# Residue-level analysis of a minibinder designed against an Arm DNA-binding domain-containing protein

The target was an Arm DNA-binding domain-containing protein from Flavobacteriales, possibly a single domain of it.

Target sequence: MLEKRLSISFFLKKGRDGGDLRMVYLRIIVDGIARETSISQKWDINRWNQRAGRASGTKEDARTLNFLLDTIVSKINHYKLELVSSGQPITVSVLMDFVQGKGSDKSKVGSVTKVGD

Starting minibinder (90 residues): DREIDRVLDEVLRTGRGAERLGRLAASADDRSLRRVQRRLVRFGFDPAAVSARIAPVKFLVRTGDRELAERSFAEHLRRGLARVQREAAQ

A model of the two together, with the target as the first chain:
């Protein structure tokens, strides 16, 4: 019995400036194939717990970031289940497109005019 | 939407209406959200904290969790306002 090999993690990417404020990155691994993307949030490396892949401490900004990170993981896992349910293959590219808001999911109601008139 | 501007005025003036603003933010386009962000920064919110506050709204709505987007924005707005008020009191 093979389980799906999905790994979701976060890390801070060192900038060329060498400063403590770094960009938060998401890493998705599916069957050994990895993709990474910025989540457009900066964070202080001195307030980061890399073992947990989360911001450390209980201040509001840390809790806000961790809520976003937890939500991203939850949404990716839910989307994976939808793909399984529809018989679609699970690839790192598909999951990353989901995270980044890419896709062809358009409302079919407005096929005549997209502006709504 | 002009309503979001009026509700934001109320929130900044009285501290009331954060939940209503959260609902409006979840429905707002990017232009309106950027305007809210600029007004919060002008009022004294930390730019980095405001950015962290806006991003969850967009992501949660895009992935189908509008109610959570509304609540998370309202909570962080209230907390940010309290911080600005504390800093003004010292």
């Amino acid at each position: 019995m093979l389980e799906k090999r999905l790994s979701i993690s976060f890390f801070l990417k060192k900038g060329r400036d060498g400063g403590d404020l770094r960009m938060v990155y998401l890493r998705i691994i599916v069957d050994g194939i990895a993709r990474e993307t910025s989540i457009s949030q900066k964070w202080d490396i001195n307030r980061w717990n890399q073992r947990a892949g989360r911001a450390s401490g209980t201040k509001e900004d840390a809790r806000t970031l961790n809520f976003l990170l937890d939500t991203i993981v939850s949404k990716i896992n839910h989307y994976k289940l939808e793909l399984v349910s529809s018989g679609q293959p699970i690839t790192v590219s598909v999951l990353m497109d989901f995270v980044q808001g890419k896709g062809s999911d358009k409302s079919k109601v407005g096929s005549v005019t997209k502006v709504g008139d | 939407d002009r309503e979001i501007d009026r509700v934001l005025d109320e929130v900044l003036r009285t501290g009331r209406g954060a939940e209503r603003l959260g609902r409006l933010a979840a429905s707002a386009d990017d232009r309106s959200l950027r305007r809210v962000q600029r007004r919060l920064v002008r009022f004294g919110f930390d730019p980095a904290a405001v950015s962290a506050r806006i991003a969850p709204v967009k992501f949660l709505v895009r992935t189908g969790d509008r109610e959570l987007a509304e609540r998370s924005f309202a909570e962080h707005l209230r907390r940010g306002l309290a911080r600005v008020q504390r800093e003004a009191a010292q």

All structures and outcomes were computed rather than measured, with each effect judged by comparing the predicted interfaces of two designs.

## 1. H76N

The starting design served as the first lead. H76N replaced His76 in binder helix 5, which grazed target Glu60 and Thr64. The mutant ranked lower and was discarded. It could not be placed on the target with confidence, so the contacts of Asn76 were unknown. The histidine ring may have offered packing that a smaller polar side chain could not supply.

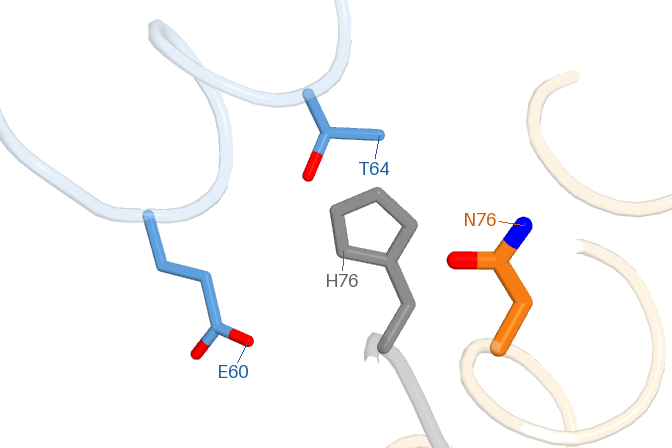
H76N, with the old side chain in gray, the new one in orange and target Glu60 and Thr64 in blue. In every panel, a dashed line is a polar contact in that particular model; the text follows the consensus of the predictions, so the two can differ.

## 2. L68Q

Binder Leu68, in helix 5, made only light contact with target Phe67. The edit L68Q was predicted to be harmful and was not kept. No reliable complex emerged. One possibility is that leucine supported hydrophobic packing within the binder, a role poorly suited to a polar amide.

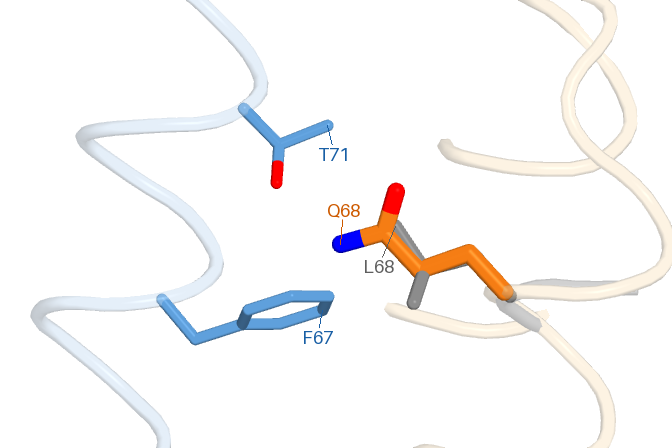
L68Q superimposed on the earlier design's pose, with target Phe67 and Thr71.

## 3. E75D

E75D shortened binder Glu75, a helix 5 residue with no persistent target contact. Computed binding stayed about level, and the starting design remained the current lead. Asp75 also failed to engage the target, consistent with a conservative edit that preserved the charge outside the contact surface.

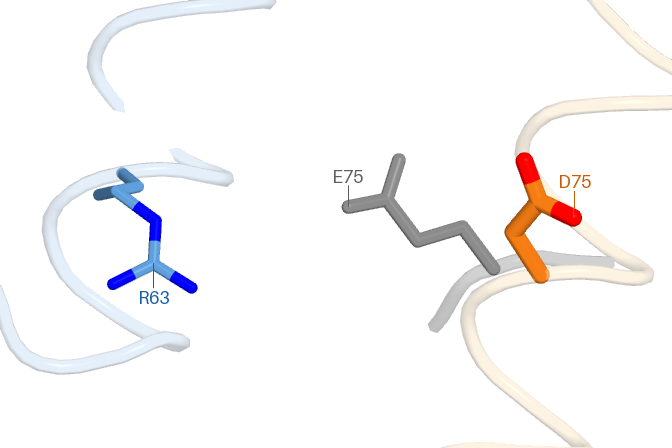
E75D, shown with target Arg63.

## 4. F59L

In binder helix 4, Phe59 rested against target Ile72 and Lys75. Exchanging its ring for a branched aliphatic group in F59L was expected to reduce affinity, and the edit was dropped. The mutant had no well-defined binding mode. Because leucine is also hydrophobic, the loss suggested that the size or flat shape of the ring mattered for covering the isoleucine and the hydrocarbon portion of the lysine.

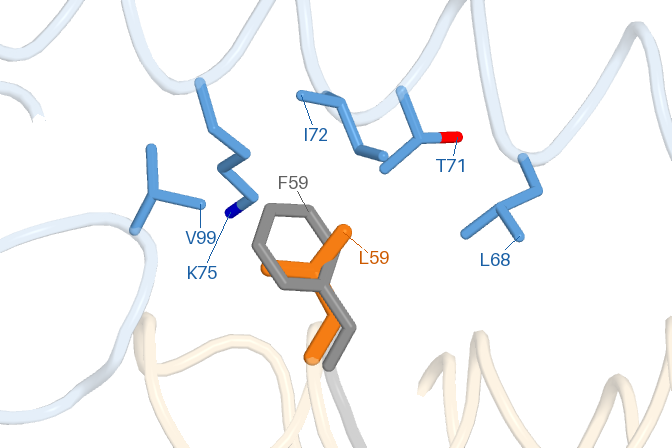
F59L among target Leu68, Thr71, Ile72, Lys75 and Val99.

## 5. E75W

E75W put a large aromatic group in place of binder Glu75, which had no stable partner on the target. This edit was computed to be unfavorable and was rejected. The binder's placement became uncertain, and the contacts did not explain why. Since aspartate had been tolerated, either the added bulk or the loss of negative charge could have been responsible.

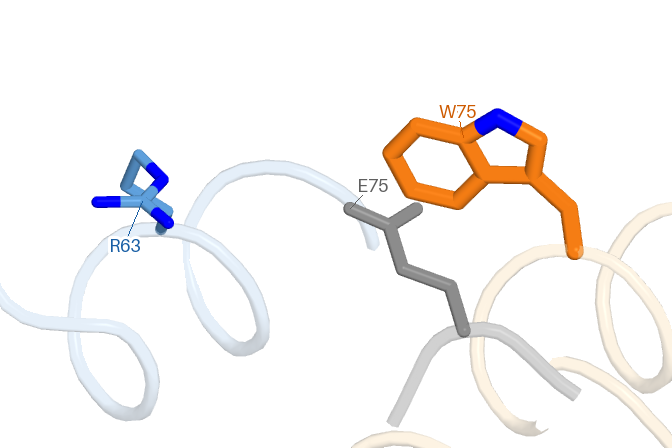
E75W, shown with target Arg63.

## 6. A52H

Binder Ala52, in helix 4, brushed target Gln41 and Thr64. The A52H mutant ranked about the same as the current lead and was not adopted. His52 formed hydrogen bonds with target Gln41, including through the backbone, and lay against target Gln41, Trp43, Thr64 and Leu65. The binder also shifted on the target, so the cost of accommodating the ring may have cancelled the value of these added contacts.

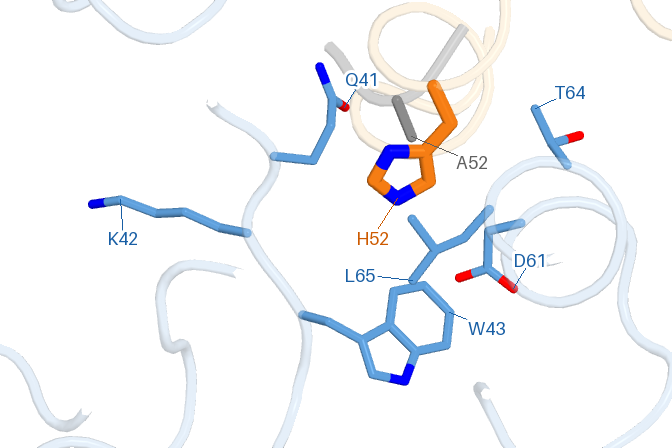
A52H with target Gln41, Trp43, Thr64 and Leu65.

## 7. T63W

Thr63 of binder helix 4 made a backbone hydrogen bond with target Lys75 and sat against both that residue and target Phe98. With T63W, computed binding went down, leaving the current lead in place. No dependable arrangement of the two chains was obtained. The indole was plausibly too large for a site that had accommodated a compact threonine.

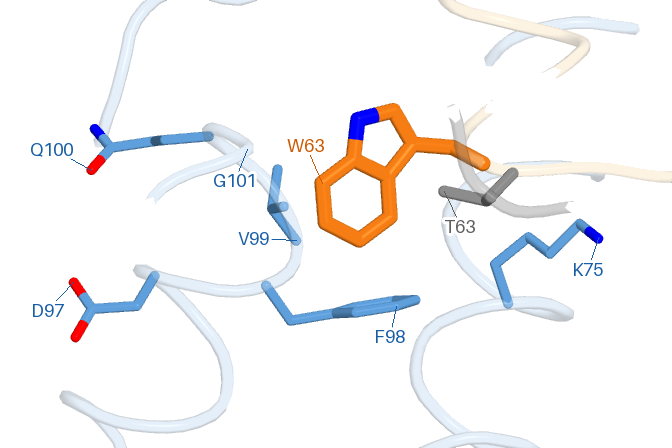
T63W overlaid on the earlier design's pose, with target Lys75 and the segment from Asp97 to Gly101.

## 8. R62Y

R62Y replaced binder Arg62, a helix 4 residue that hydrogen-bonded to the backbone of target Val99 and leaned on target Gly101. The edit was predicted to be harmful and was set aside. The modelled complex was too uncertain to assign contacts to Tyr62. Arginine's flexible reach and multiple hydrogen-bond donors probably suited the exposed carbonyl groups at the end of a target helix better than a rigid phenol did.

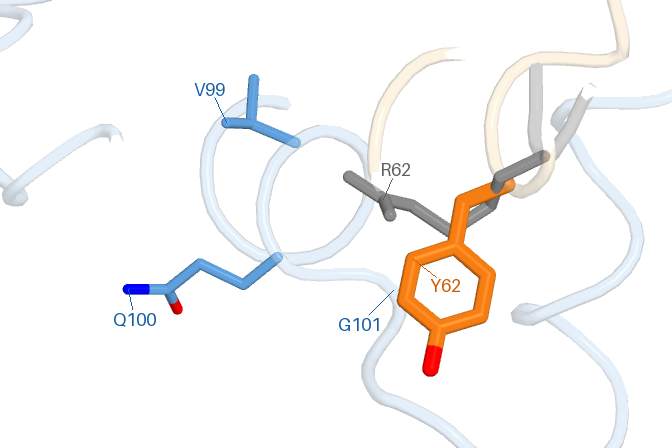
R62Y beside target Val99, Gln100 and Gly101.

## 9. R53M

Binder Arg53, in helix 4, made marginal contact with target Glu60. R53M was expected to enhance affinity greatly, and this mutant became the current lead. Met53 itself only skimmed target Thr64, but packing appeared elsewhere along the helix: binder Ala52 met target Leu65, binder Ala55 met target Leu68, and binder Phe59 met target Phe98. Binder Arg62 lost its contact with target Gly101. Replacing a long, charged side chain with a nonpolar one may have let helix 4 settle more fully onto the hydrophobic target surface.

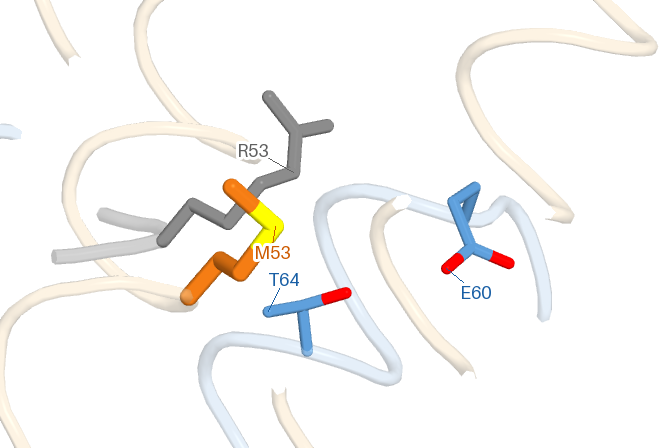
R53M with target Glu60 and Thr64.

## 10. L68Q

L68Q was next made in the R53M background, where binder Leu68 had no lasting contact with the target. The mutant ranked lower than the current lead and was not retained. Gln68 touched target Phe67 only faintly, which did little to explain the result. A penalty in both backgrounds fitted the idea that leucine helped hold the binder's own helices together.

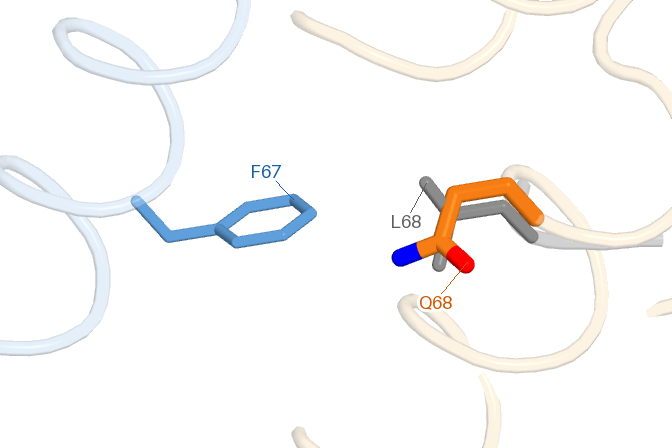
L68Q, shown with target Phe67.

## 11. H76S

In the current lead, binder His76 was seated against target Thr64 and Phe67. Computed binding went down sharply with H76S, so histidine was kept. The mutant lacked a credible bound orientation. Both serine and asparagine had now fared worse than histidine, suggesting that the ring provided a useful packing surface between helix 5 and the target.

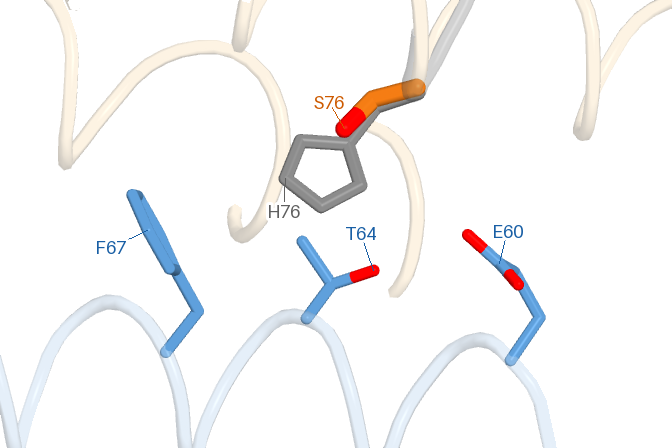
H76S superimposed on the earlier design's pose, with target Glu60, Thr64 and Phe67.

## 12. A55H

A55H enlarged binder Ala55, which lay against target Leu68 from helix 4. The edit was computed to be strongly unfavorable and was discarded. His55 formed a hydrogen bond with target Gln41, and the binder moved. Binder Arg62 regained target Gly101, but binder Ala52 lost target Leu65, binder Phe59 lost target Thr71, and binder Thr63 lost its backbone hydrogen bond with target Lys75. The larger, more polar residue probably displaced a closely fitted helix, at a cost that the new hydrogen bond could not repay.

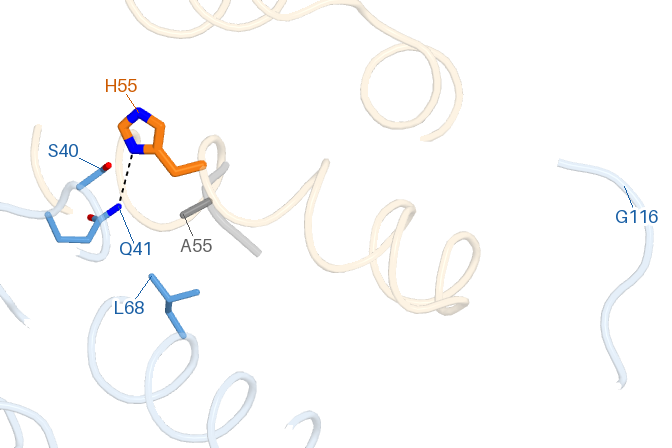
A55H with target Ser40, Gln41, Leu68 and Gly116.

## 13. P56A

Binder Pro56 lay within helix 4 and contacted target Leu68. The P56A mutant ranked far higher and became the current lead, carrying both R53M and P56A. Ala56 nestled against target Phe67 as well as Leu68. Binder Met53 now packed against target Thr64 and Phe67, and binder Ala49 against target Glu60, while binder Ala48, Ala52 and Phe59 lost contact with target Trp43, Leu65 and Phe98, respectively. Proline lacks the amide hydrogen needed for regular helical hydrogen bonding. Alanine may therefore have relieved a distortion while remaining small enough for the helix to approach target Phe67.

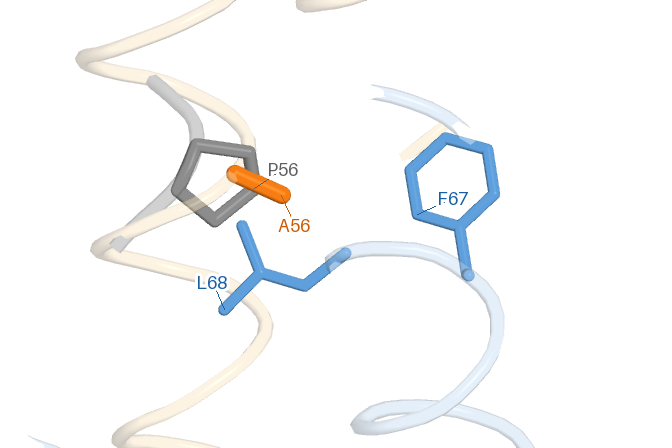
P56A beside target Phe67 and Leu68.

## 14. D5E

D5E lengthened Asp5 in binder helix 1, which did not engage the target. The edit was predicted to be harmless but offered no clear gain and was not carried forward. Glu5 likewise found no target partner, as expected for an exchange of acidic residues away from the interface.

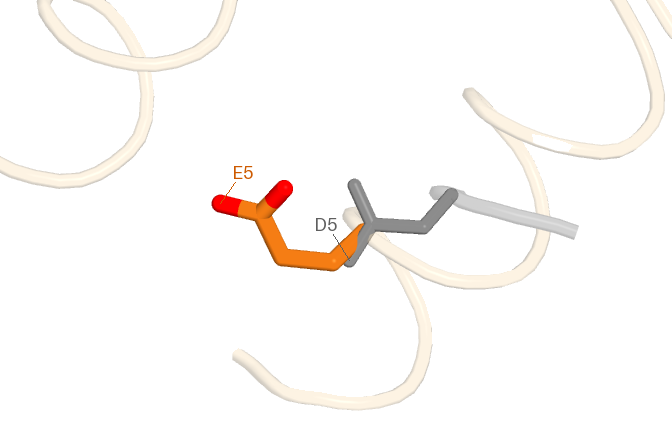
D5E, with no target residue near enough to be drawn.

## 15. A49S

Binder Ala49, in helix 4, abutted target Glu60 and Asp61. A49S left computed binding essentially unchanged, and the current lead stood. Ser49 preserved both contacts and added a hydrogen bond to target Thr64. That bond may merely have compensated for the hydroxyl group's lost interactions with water.

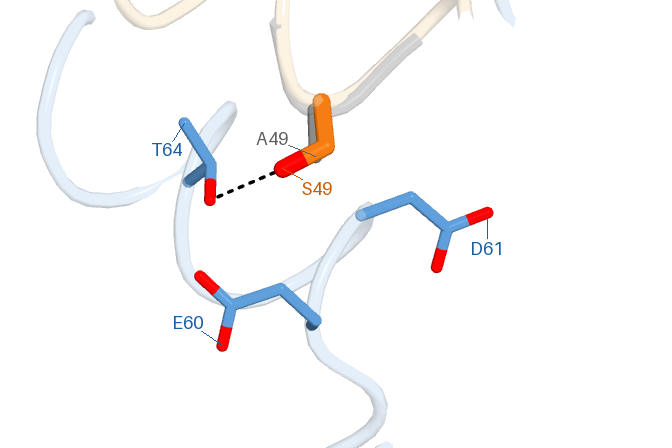
A49S with target Glu60, Asp61 and Thr64.

## 16. D65P

D65P replaced binder Asp65, a loop residue that formed a salt bridge with target Lys75. The mutant ranked alongside the current lead and did not replace it. Pro65 scarcely reached the lysine, but binder Gly64 gained a backbone hydrogen bond to it. Binder Ala48 and His76 picked up target Trp43 and Thr64, whereas binder Ala49, Met53 and Ala56 lost target Glu60, Phe67 and Leu68, respectively. The salt bridge appeared dispensable, perhaps because these changes balanced out.

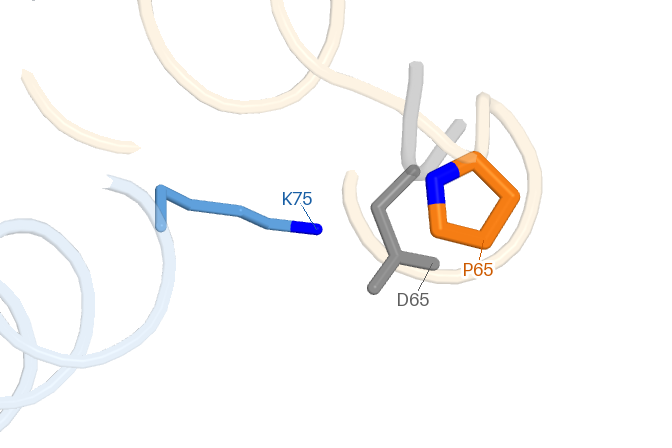
D65P beside target Lys75.

## 17. L60F

Leu60 of binder helix 4 lay across target Phe67 and Thr71. L60F was expected to reduce affinity and was rejected. Phe60 kept the same partners, but binder Met53 lost target Thr64 and Phe67, and binder Ala55 lost target Leu68. In helix 5, binder His76 gained packing against target Thr64 and Phe67, and binder Arg83 formed a salt bridge with target Glu60. The bulkier ring may have tipped the binder toward helix 5 at the expense of more valuable helix 4 contacts.

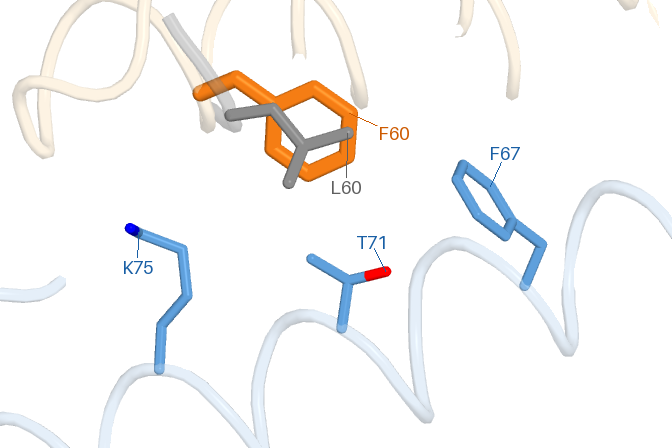
L60F with target Phe67, Thr71 and Lys75.

## 18. R79W

Binder Arg79, in helix 5, formed a salt bridge with target Glu60 while lying near the like-charged target Arg63. R79W was computed to be roughly neutral and was not taken up. Trp79 rested on target Arg63. Binder Ala48 gained target Trp43 and binder His76 gained target Thr64 and Phe67, while binder Met53 lost target Phe67. Removing an attraction and a repulsion together plausibly had little net effect.

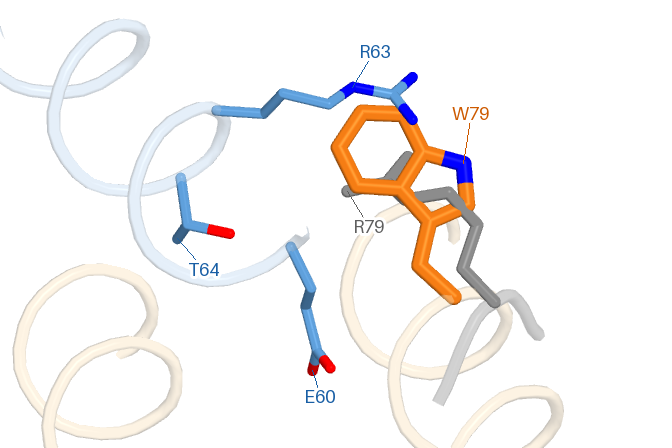
R79W with target Glu60, Arg63 and Thr64.

## 19. D46K

D46K reversed the charge of binder Asp46, a loop residue in contact with the similarly acidic target Asp61. Predicted affinity hardly moved, and the current lead was retained. Lys46 still touched target Asp61, without the repulsion but also without a salt bridge. Binder Ala48 gained target Trp43, and binder His76 gained target Thr64 and Phe67. Binder Met53 and Ala56 lost target Phe67 and Leu68, respectively, and the salt bridge from binder Arg79 to target Glu60 disappeared. These losses may have offset any electrostatic relief.

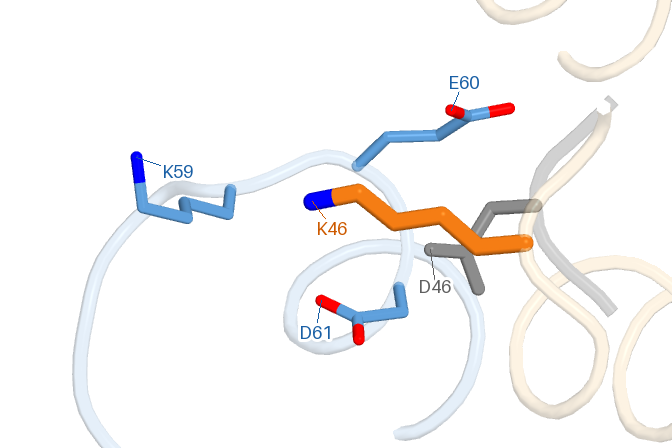
D46K with target Lys59, Glu60 and Asp61.

## Final design and predicted requirements of the target

The best design overall was mutant 13, which carried R53M and P56A. It ranked far higher than the starting design, and its interface was predicted with confidence.

Final sequence: DREIDRVLDEVLRTGRGAERLGRLAASADDRSLRRVQRRLVRFGFDPAAVSAMIAAVKFLVRTGDRELAERSFAEHLRRGLARVQREAAQ

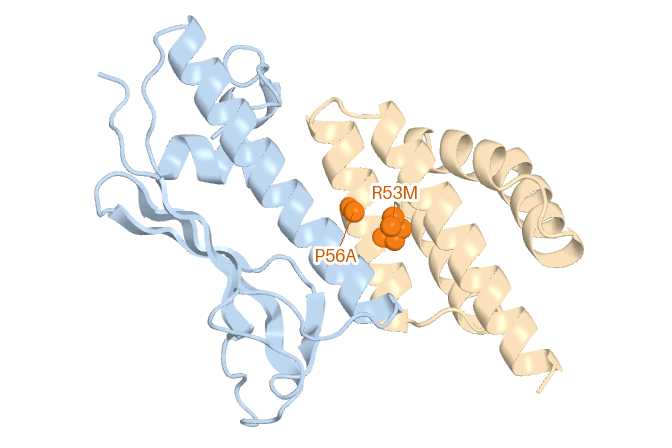
The final complex, with the target in pale blue, the binder in pale orange and the side chains changed by R53M and P56A as orange spheres.

The predictions favored a binder that laid helix 4 closely along the largely nonpolar surface formed by target Thr64, Phe67, Leu68, Thr71 and Ile72, extending to target Lys75, Phe98 and Val99. On the binder, this meant nonpolar methionine rather than arginine at position 53, a small alanine at 55, and helix-compatible alanine rather than proline at 56. Hydrophobic shape also mattered, since phenylalanine was preferred to leucine at position 59 and the reverse held at 60.

Around this core, the predictions favored binder Arg62, which hydrogen-bonded to the backbone of target Phe98 and Val99, and a compact threonine at binder position 63. Binder Ser51 and Ala52 hydrogen-bonded to target Gln41 toward the other end of the helix. In helix 5, binder His76 and Leu68 were preferred to the replacements tested, although neither was a steady contact in the final complex.

The edits to avoid, according to the predictions, were added bulk at binder positions 55, 60, 63 and 75, loss of the ring at 59 or 76, tyrosine at 62 and a polar amide at 68. Peripheral charge changes at binder positions 46, 65 and 79 and extra hydrogen bonds at 49 and 52 made little difference. Computed binding appeared to depend more on the close fit of helix 4 than on additional polar contacts.